# An antibody Fv against a bacterial HNH domain-containing protein

The starting design was an antibody Fv that sat across a helix and the neighboring loops of a bacterial HNH domain-containing protein.

Target sequence: MAFSDEVVRQAWIRAGGKCECKRTTHNHYYGRCNKDLVWENRGREEGRGAWEAHHISSTGGDTLSNCEILCWDCHRQTF

Starting Fv: VH: QVQLVQSGAEVKKPGSSVKVSCKASGGDFTYQIFHWVRQAPGQGLEWIGRIVALDGVTNYNQKFKGRATITADKSTSTAYMELSSLRSEDTAVYYCARPDYFNLPILEYWGQGTLVTVSS VL: QIQLTQSPSSLSASVGDRVTITCSASSSVYDIYWYQQKPGKAPKAWIYYTDELESGVPSRFSGSGSGTDYTLTISSLQPEDFATYYCQQDYDYIWTFGGGTKVEIK

In silico complex, binder last:
């Protein structure tokens, strides 16, 4: 299952173009990661502002509330 | 094209409130984040706060928390900033500004500014 | 909130001089953003992501830095560069600006 373009567009503006990760097991400066992301670099595994739209819960569906904008480093750490 | 048109200059007495409007055109209002930035005469830029139009979530500079209220009205494509308990040091030009959707960390578009003068 | 301290607050230099403006953050950020403001006008976005020039910004401008220490450099100052320059951070949703650096041409 994949998020619709509309869901991702709304999640992007909610996120302020920043990584939304709040996981305490990641290496962030503050609680939330907040790394600035580059829109065009969605789906990239490296480079400035690489990011992904991540399902918070594998069973939560393709909804905005289940869509988390993550930098690649944080996304990789959810595997 | 993107345009931010602000309400006109205001003269206010200490202790009163002012509400500045910012009419946005160009682009989908839902996907915009509106910031308010002021500049006192001869002084630097001071960030007041922002609102995400999609969900109404706001963030404020701690200096203005409790006095500033930022709102957005999707039906009129207008953002507002209200500042209460005005003092003479609140005399400034108040700007609304927003980023381009694809480059959210920097303010690409600015309104013309609204001079608010606080004097007795 | 992360405070940004710009240095110097003002400077006077000759056409052709190399000019460096510093911006120091009270704690680490990922990037700094720069604005140019001329008298009587709203600020203009100038440098984003620390080192990326906005469209139309002359190549004599550059940005650099990391962590807490950032700079804006003009390699060969021109008369049209007379302005005040502000740094800005948006590390979290609480934005701050530096105090500004006024650049005057001798």
């Amino acid at each position: 299952m994949a998020f619709s373009d509309e869901v991702v567009r709304q999640a992007w503006i909610r996120a302020g173009g920043k990584c939304e990760c709040k996981r305490t097991t990641h290496n962030h400066y503050y609680g939330r990661c907040n790394k600035d992301l580059v829109w065009e670099n969605r789906g990239r595994e490296e480079g400035r502002g690489a990011w992904e739209a991540h399902h918070i819960s594998s069973t939560g569906g393709d909804t905005l509330s289940n869509c988390e904008i993550l930098c690649w480093d944080c996304h990789r750490q959810t595997f | 094209q993107v345009q931010l048109v602000q309400s006109g200059a205001e003269v206010k007495k200490p202790g009163s409130s002012v509400k500045v409007s910012c009419k946005a055109s160009g682009g989908d209002f839902t996907y915009q984040i509106f910031h308010w930035v002021r500049q006192a005469p001869g002084q630097g830029l001071e960030w007041i706060g922002r609102i995400v139009a999609l969900d109404g979530v706001t963030n404020y500079n701690q200096k203005f928390k409790g006095r500033a209220t930022i709102t957005a009205d999707k039906s009129t494509s207008t953002a507002y900033m209200e500042l209460s308990s005005l003092r003479s040091e609140d005399t400034a030009v108040y700007y609304c500004a927003r980023p381009d959707y694809f480059n959210l960390p920097i303010l690409e578009y600015w309104g013309q500014g609204t001079l608010v003068t606080v004097s007795s | 909130q992360i405070q940004l301290t710009q240095s110097p607050s003002s400077l006077s230099a000759s056409v052709g001089d190399r000019v460096t403006i510093t911006c120091s953050a009270s704690s680490s950020v990922y990037d700094i953003y720069w604005y140019q403001q001329k008298p009587g006008k709203a600020p203009k976005a100038w440098i984003y992501y620390t080192d990326e020039l906005e469209s139309g910004v002359p190549s004599r401008f550059s940005g650099s830095g990391s962590g807490t220490d950032y700079t804006l450099t003009i390699s060969s100052l021109q008369p049209e560069d007379f302005a005040t320059y502000y740094c800005q951070q948006d590390y979290d949703y609480i934005w701050t600006f530096g105090g500004g650096t006024k650049v005057e041409i001798k």

Numbering is sequential along each chain. The heavy chain covered target Arg9, Gln10, Trp12 and Ile13 on the helix and reached Trp39, while the light chain met the target loops around Lys18, Asn34, Asp36 and Arg48. All structures were predicted, and each effect came from comparing computed interfaces rather than from measurement.

## The helix face and the interface rim

When heavy Tyr101 to Phe, light Asp90 to Ser and light Tyr93 to Asp were modeled together, the complex was stabilized, and this variant became the baseline. Phe101 gave up a hydrogen bond to the target Arg9 backbone but stayed against Trp12, Ile13 and Trp39, a nonpolar patch suited to a plain ring. Ser90 lost a salt bridge to target Lys18 but removed a negative charge near Asp36. Asp93 shed the tyrosine's hydrogen bonds to target Ala15 and Arg32. The contributions could not be separated.

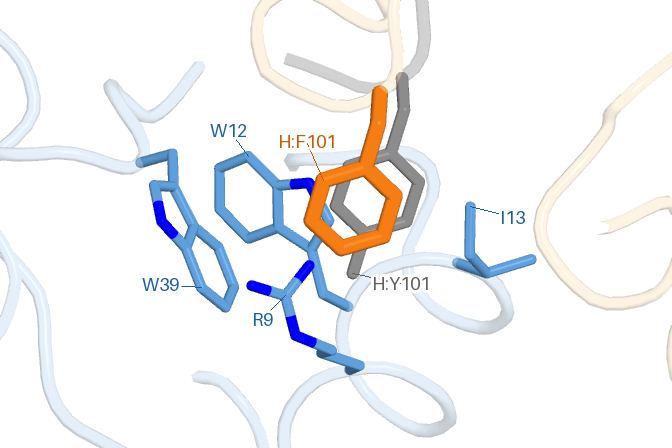
Heavy Tyr101 to Phe, with the old side chain gray, the new one orange, and target Arg9, Trp12, Ile13 and Trp39 blue. In every panel, a dashed line is a polar contact in that particular model; a bond that most other predictions lack is treated as absent in the text.

Introducing heavy Tyr31 to Leu and light Glu52 to Met improved predicted binding, and both were carried forward. Leu31 kept the packing against target Arg9, Gln10 and Ile13 without the hydrogen bond to Glu6, while Met52 gave up a salt bridge to target Arg48. These losses did not explain the gain.

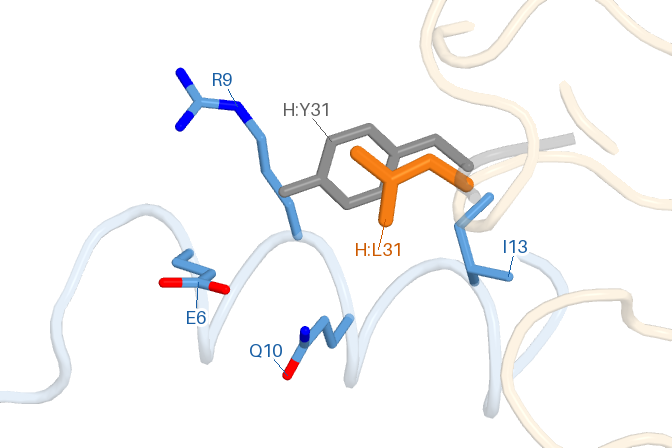
Heavy Tyr31 to Leu beside target Glu6, Arg9, Gln10 and Ile13.

## Heavy CDR3 and its neighbors

Next came heavy Leu104 to Phe with light Ser27 to Thr, predicted to bind far more loosely than the baseline. Phe104 met the same target residues, Trp12, Ile13, Gly16 and Gly17, but heavy Leu31 came away from target Arg9 and Gln10. Since light Ser27 had only grazed the target, the likelier cause was a ring too bulky for this surface.

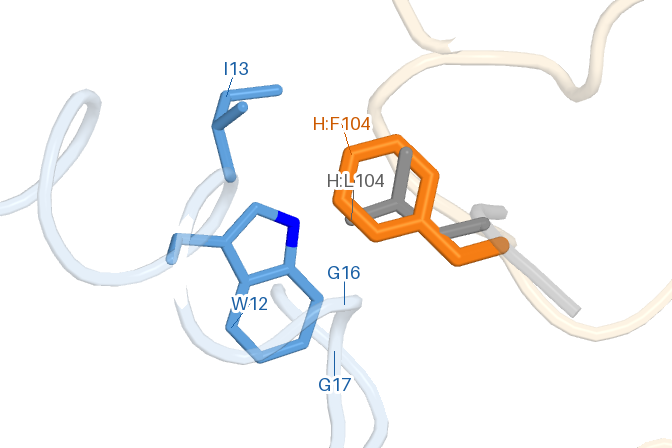
Heavy Leu104 to Phe beside target Trp12, Ile13, Gly16 and Gly17.

With heavy Phe102 to Leu and light Tyr33 to Asp, the modeled complex was about as stable as the baseline. Leucine still covered target Trp39, suggesting that a ring was not essential there. Asp33 lost the hydrogen bond to target Asp36, with no evident net cost.

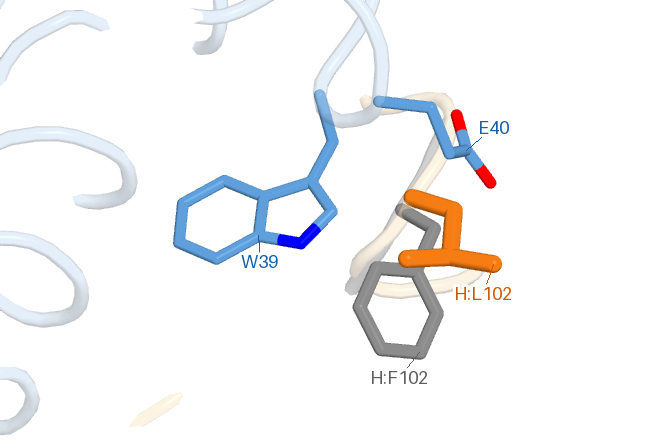
Heavy Phe102 to Leu near target Trp39 and Glu40.

Introducing heavy Leu31 to Asp and heavy Pro105 to Arg brought no real shift in predicted binding. Asp31 let go of the target helix. Arg105 formed a salt bridge with target Asp36 but also brought its positive charge close to Lys18, so gains and losses may have canceled.

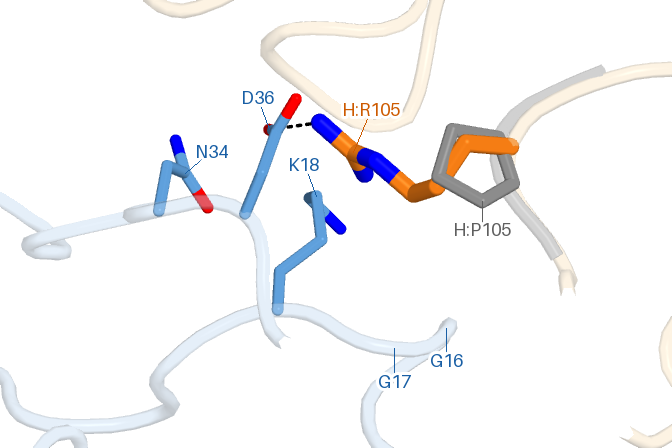
Heavy Pro105 to Arg near target Gly17, Lys18 and Asp36.

Heavy Phe102 to Tyr with heavy Pro105 to Leu gave a tighter predicted binder, which became the baseline. Tyr102 stayed on target Trp39 and added packing and a hydrogen bond to Arg9. Leu105 lay against target Lys18 and Asp36 without adding a charge, and light Asp93 gained a salt bridge to that lysine. Either mutation, or both, could have supplied the benefit.

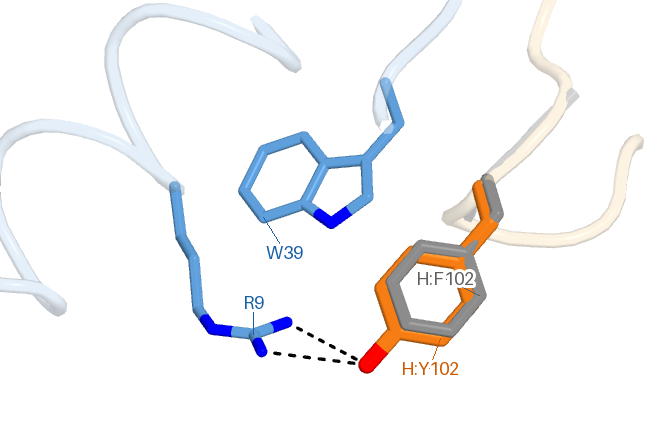
Heavy Phe102 to Tyr beside target Arg9 and Trp39.

## The end of the helix and light CDR1

When heavy Leu104 to Tyr and light Tyr30 to Ile were modeled, the complex was strongly destabilized. Tyr104 lost target Gly17, and heavy Leu31 and Phe101 both lost target Ile13, as though the ring had wedged them off the helix. Light Ile30 traded target Asn34 and Lys35 for Asp36, which may also have hurt.

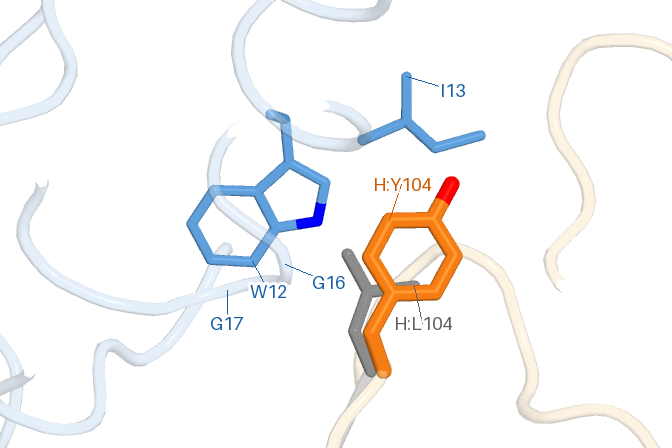
Heavy Leu104 to Tyr beside target Trp12, Ile13, Gly16 and Gly17.

Introducing light Tyr30 to Arg, Asp51 to Glu and Tyr91 to Leu lowered predicted binding. Arg30 kept its packing and hydrogen-bonded to the backbone of target Cys33 and Asn34, while Glu51 preserved the salt bridge to target Arg48. The clearest loss, and a possible cause, was at Leu91, whose backbone no longer bonded to target Lys18 and Asn34.

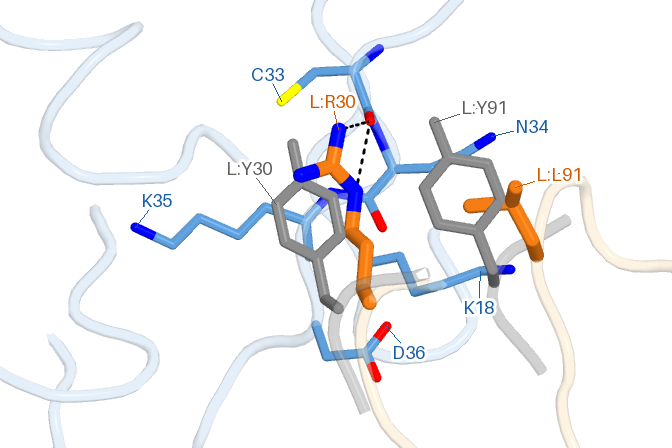
Light Tyr30 to Arg and Tyr91 to Leu near target Lys18, Cys33, Asn34 and Lys35.

The variant with light Tyr30 to Lys and Asp51 to Gly was a looser predicted binder than the baseline. Lys30 did not reproduce the ring's packing on target Asn34 and Lys35. Gly51 lost the salt bridge to target Arg48, but light Asp31 picked one up, making the missing tyrosine a plausible cause.

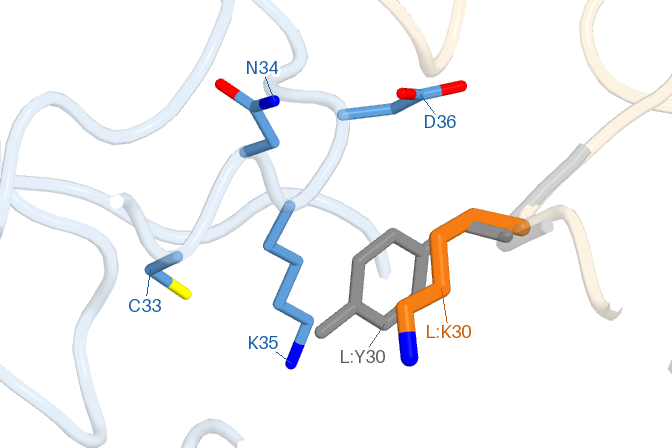
Light Tyr30 to Lys near target Cys33, Asn34, Lys35 and Asp36.

Modeling heavy Leu104 to Tyr with light Tyr30 to Asp greatly destabilized the complex. Tyr104 again lost target Gly17, and heavy Tyr102 lost its hydrogen bond to target Arg9. Light Asp30 bonded to the backbone of target Asp36 but put two carboxylates close together. Crowding and repulsion may both have contributed.

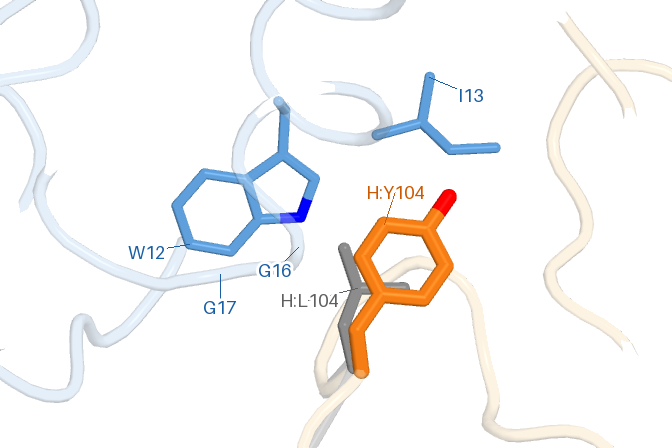
Heavy Leu104 to Tyr with target Trp12, Ile13, Gly16 and Gly17.

## Light CDR2, light CDR3 and the central patch

Introducing light Tyr49 to Val and Tyr91 to Trp left predicted binding about level. The short valine lost the hydrogen bond to the target Leu37 backbone and the packing on Val38 and Arg48. Trp91 stayed against target Asn34, and light Asp92 gained hydrogen bonds to that residue, perhaps compensating.

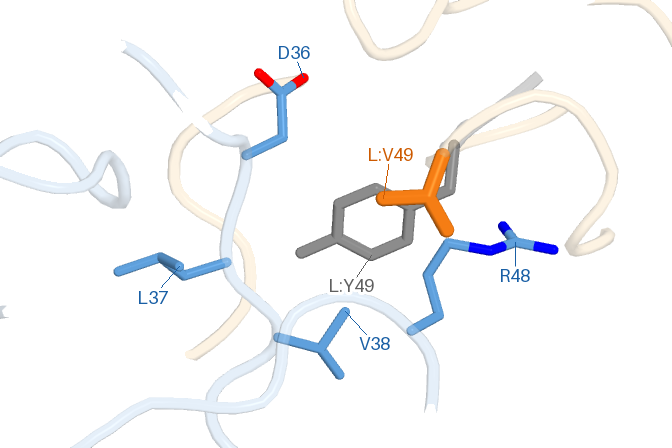
Light Tyr49 to Val near target Leu37, Val38 and Arg48.

Heavy Tyr102 to Phe with heavy Leu104 to Pro was predicted to bind about as tightly as the baseline. Phe102 kept target Trp39 but released Arg9. Pro104 lost target Ile13 yet still covered Trp12, Gly16 and Gly17, suggesting that a compact nonpolar residue was enough there.

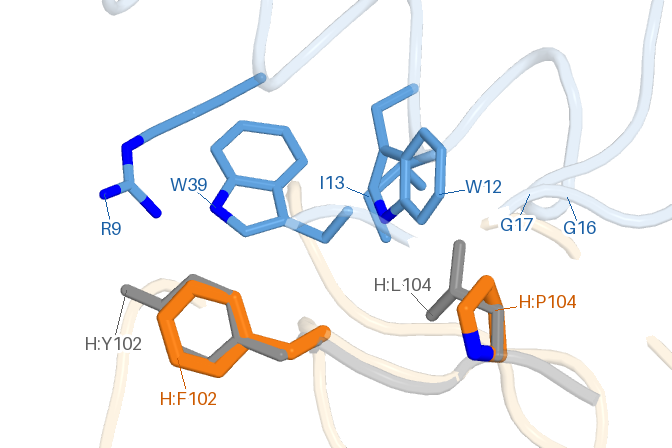
Heavy Leu104 to Pro and Tyr102 to Phe near target Arg9, Trp12, Ile13 and Trp39.

When heavy Leu104 to Glu and light Tyr49 to Pro were modeled, the complex was severely destabilized. The Fv shifted on the target, and Glu104 left the Trp12 patch to pair with target Arg48, while Pro49 made no lasting contact. A carboxylate probably suited that nonpolar patch poorly, though proline may also have disturbed light CDR2.

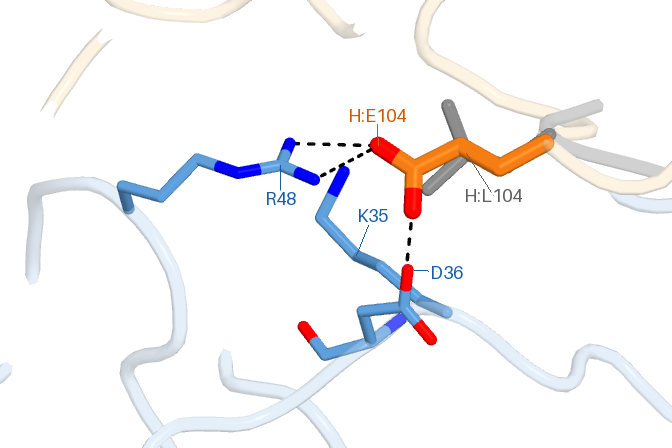
Heavy Leu104 to Glu near target Lys35, Asp36 and Arg48, with the old binder laid onto the new pose.

Introducing light Asp31 to Asn, Met52 to Glu and Asp93 to Tyr produced no clear change in predicted binding. Asn31 replaced a like-charge approach to target Asp36 with a hydrogen bond, and Glu52 regained its salt bridge to target Arg48. Tyr93 exchanged the salt bridge to target Lys18 for contacts with Ala15 and Arg32, apparently an even trade overall.

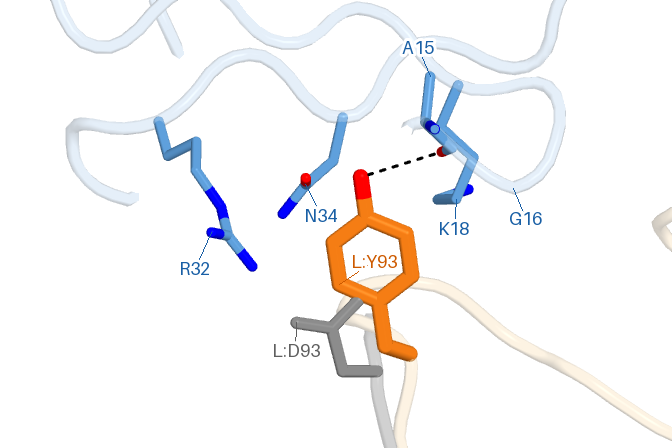
Light Asp93 to Tyr near target Ala15, Lys18 and Arg32.

The variant carrying heavy Val52 to Leu and Leu104 to Pro roughly matched the baseline in predicted affinity. The longer Leu52 reached target Ile13 and Arg14, while heavy Pro104 and Leu31 both lost that isoleucine. Packing on the helix seemed simply to have been redistributed.

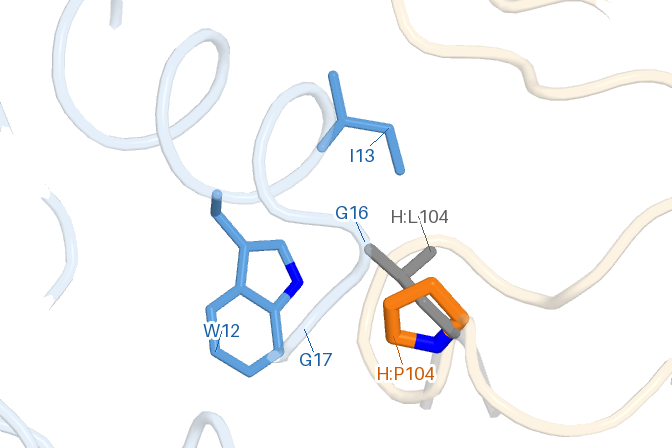
Heavy Leu104 to Pro beside target Trp12, Ile13, Gly16 and Gly17.

## Around target Asn34, Asp36 and Arg48

With light Tyr49 to Val and Tyr91 to Asn, the modeled complex was destabilized. Val49 again kept only its backbone bond to target Arg48. Asn91 held a backbone bond to target Asn34 but no longer packed against it. Since Val49 had been tolerated alongside Trp91, the difference lay at light position 91, probably in the missing ring.

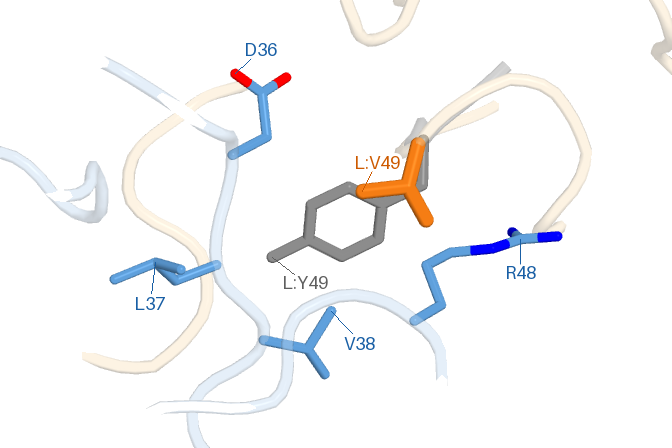
Light Tyr49 to Val with target Asp36, Leu37, Val38 and Arg48.

Introducing light Asp51 to Ser and Tyr91 to Phe left predicted binding essentially unchanged. Ser51 lost the salt bridge to target Arg48, and light Asp31 again stepped in. Phe91 kept the backbone bonds to target Lys18 and Asn34 and packed against target Tyr30 and Asn34, so the hydroxyl appeared dispensable.

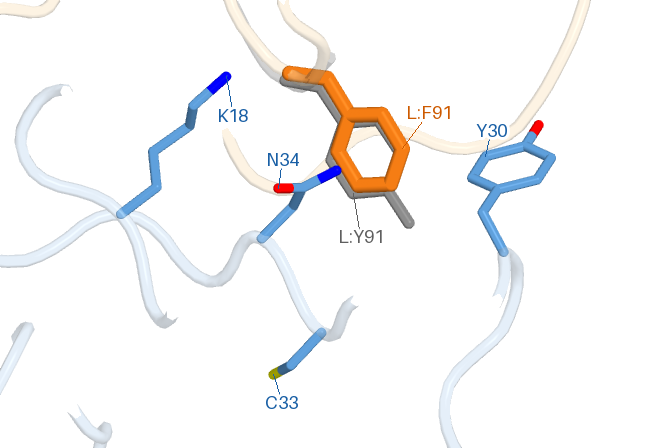
Light Tyr91 to Phe near target Lys18, Tyr30, Cys33 and Asn34.

Light Asp31 to Asn with Met52 to Glu gave a binder predicted to be about as tight as the baseline. Asn31 hydrogen-bonded to target Asp36, and Glu52 paired with target Arg48. Both contacts looked favorable, but may only have repaid the cost of removing water from these polar groups.

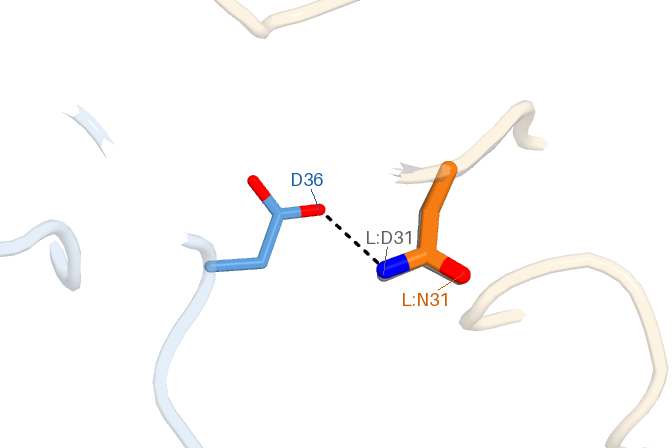
Light Asp31 to Asn beside target Asp36.

## The whole interface

The best design combined heavy Leu31, Phe101, Tyr102 and Leu105 with light Met52, Ser90 and Asp93. It was predicted to bind far better than the start, and its interface was modeled with confidence.

Final Fv: VH: QVQLVQSGAEVKKPGSSVKVSCKASGGDFTLQIFHWVRQAPGQGLEWIGRIVALDGVTNYNQKFKGRATITADKSTSTAYMELSSLRSEDTAVYYCARPDFYNLLILEYWGQGTLVTVSS VL: QIQLTQSPSSLSASVGDRVTITCSASSSVYDIYWYQQKPGKAPKAWIYYTDMLESGVPSRFSGSGSGTDYTLTISSLQPEDFATYYCQQSYDDIWTFGGGTKVEIK

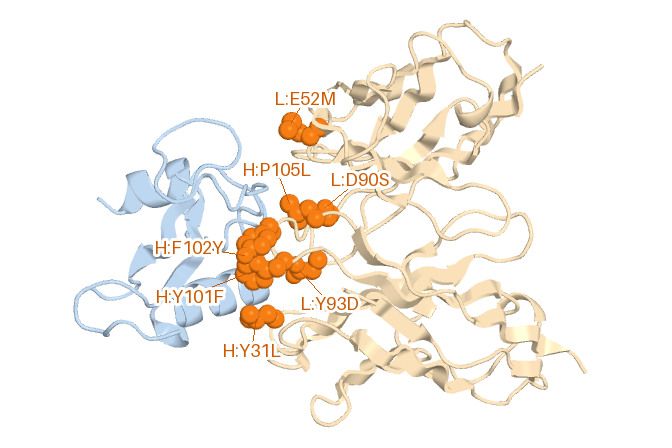
The final complex, with the target pale blue, the binder pale orange, and side chains that differ from the start as orange spheres.

On the heavy chain, the predictions favored nonpolar cover for the target helix and Trp39: Phe at 101, Leu at 31, and a compact Leu or Pro at 104. Tyr or Phe served at heavy 102, and Leu at heavy 105 lay across target Lys18 and Asp36.

On the light chain, they favored Tyr30 against target Asn34 and Lys35 and an aromatic residue at 91 against Asn34. Light Tyr49 and a nearby acid engaged target Arg48, though that tyrosine could be spared alongside Trp91, and an extra salt bridge brought no clear gain.

The choices to avoid, each seen only with other mutations, were an aromatic or acidic residue at heavy 104 and the loss of the ring at light 30 or 91.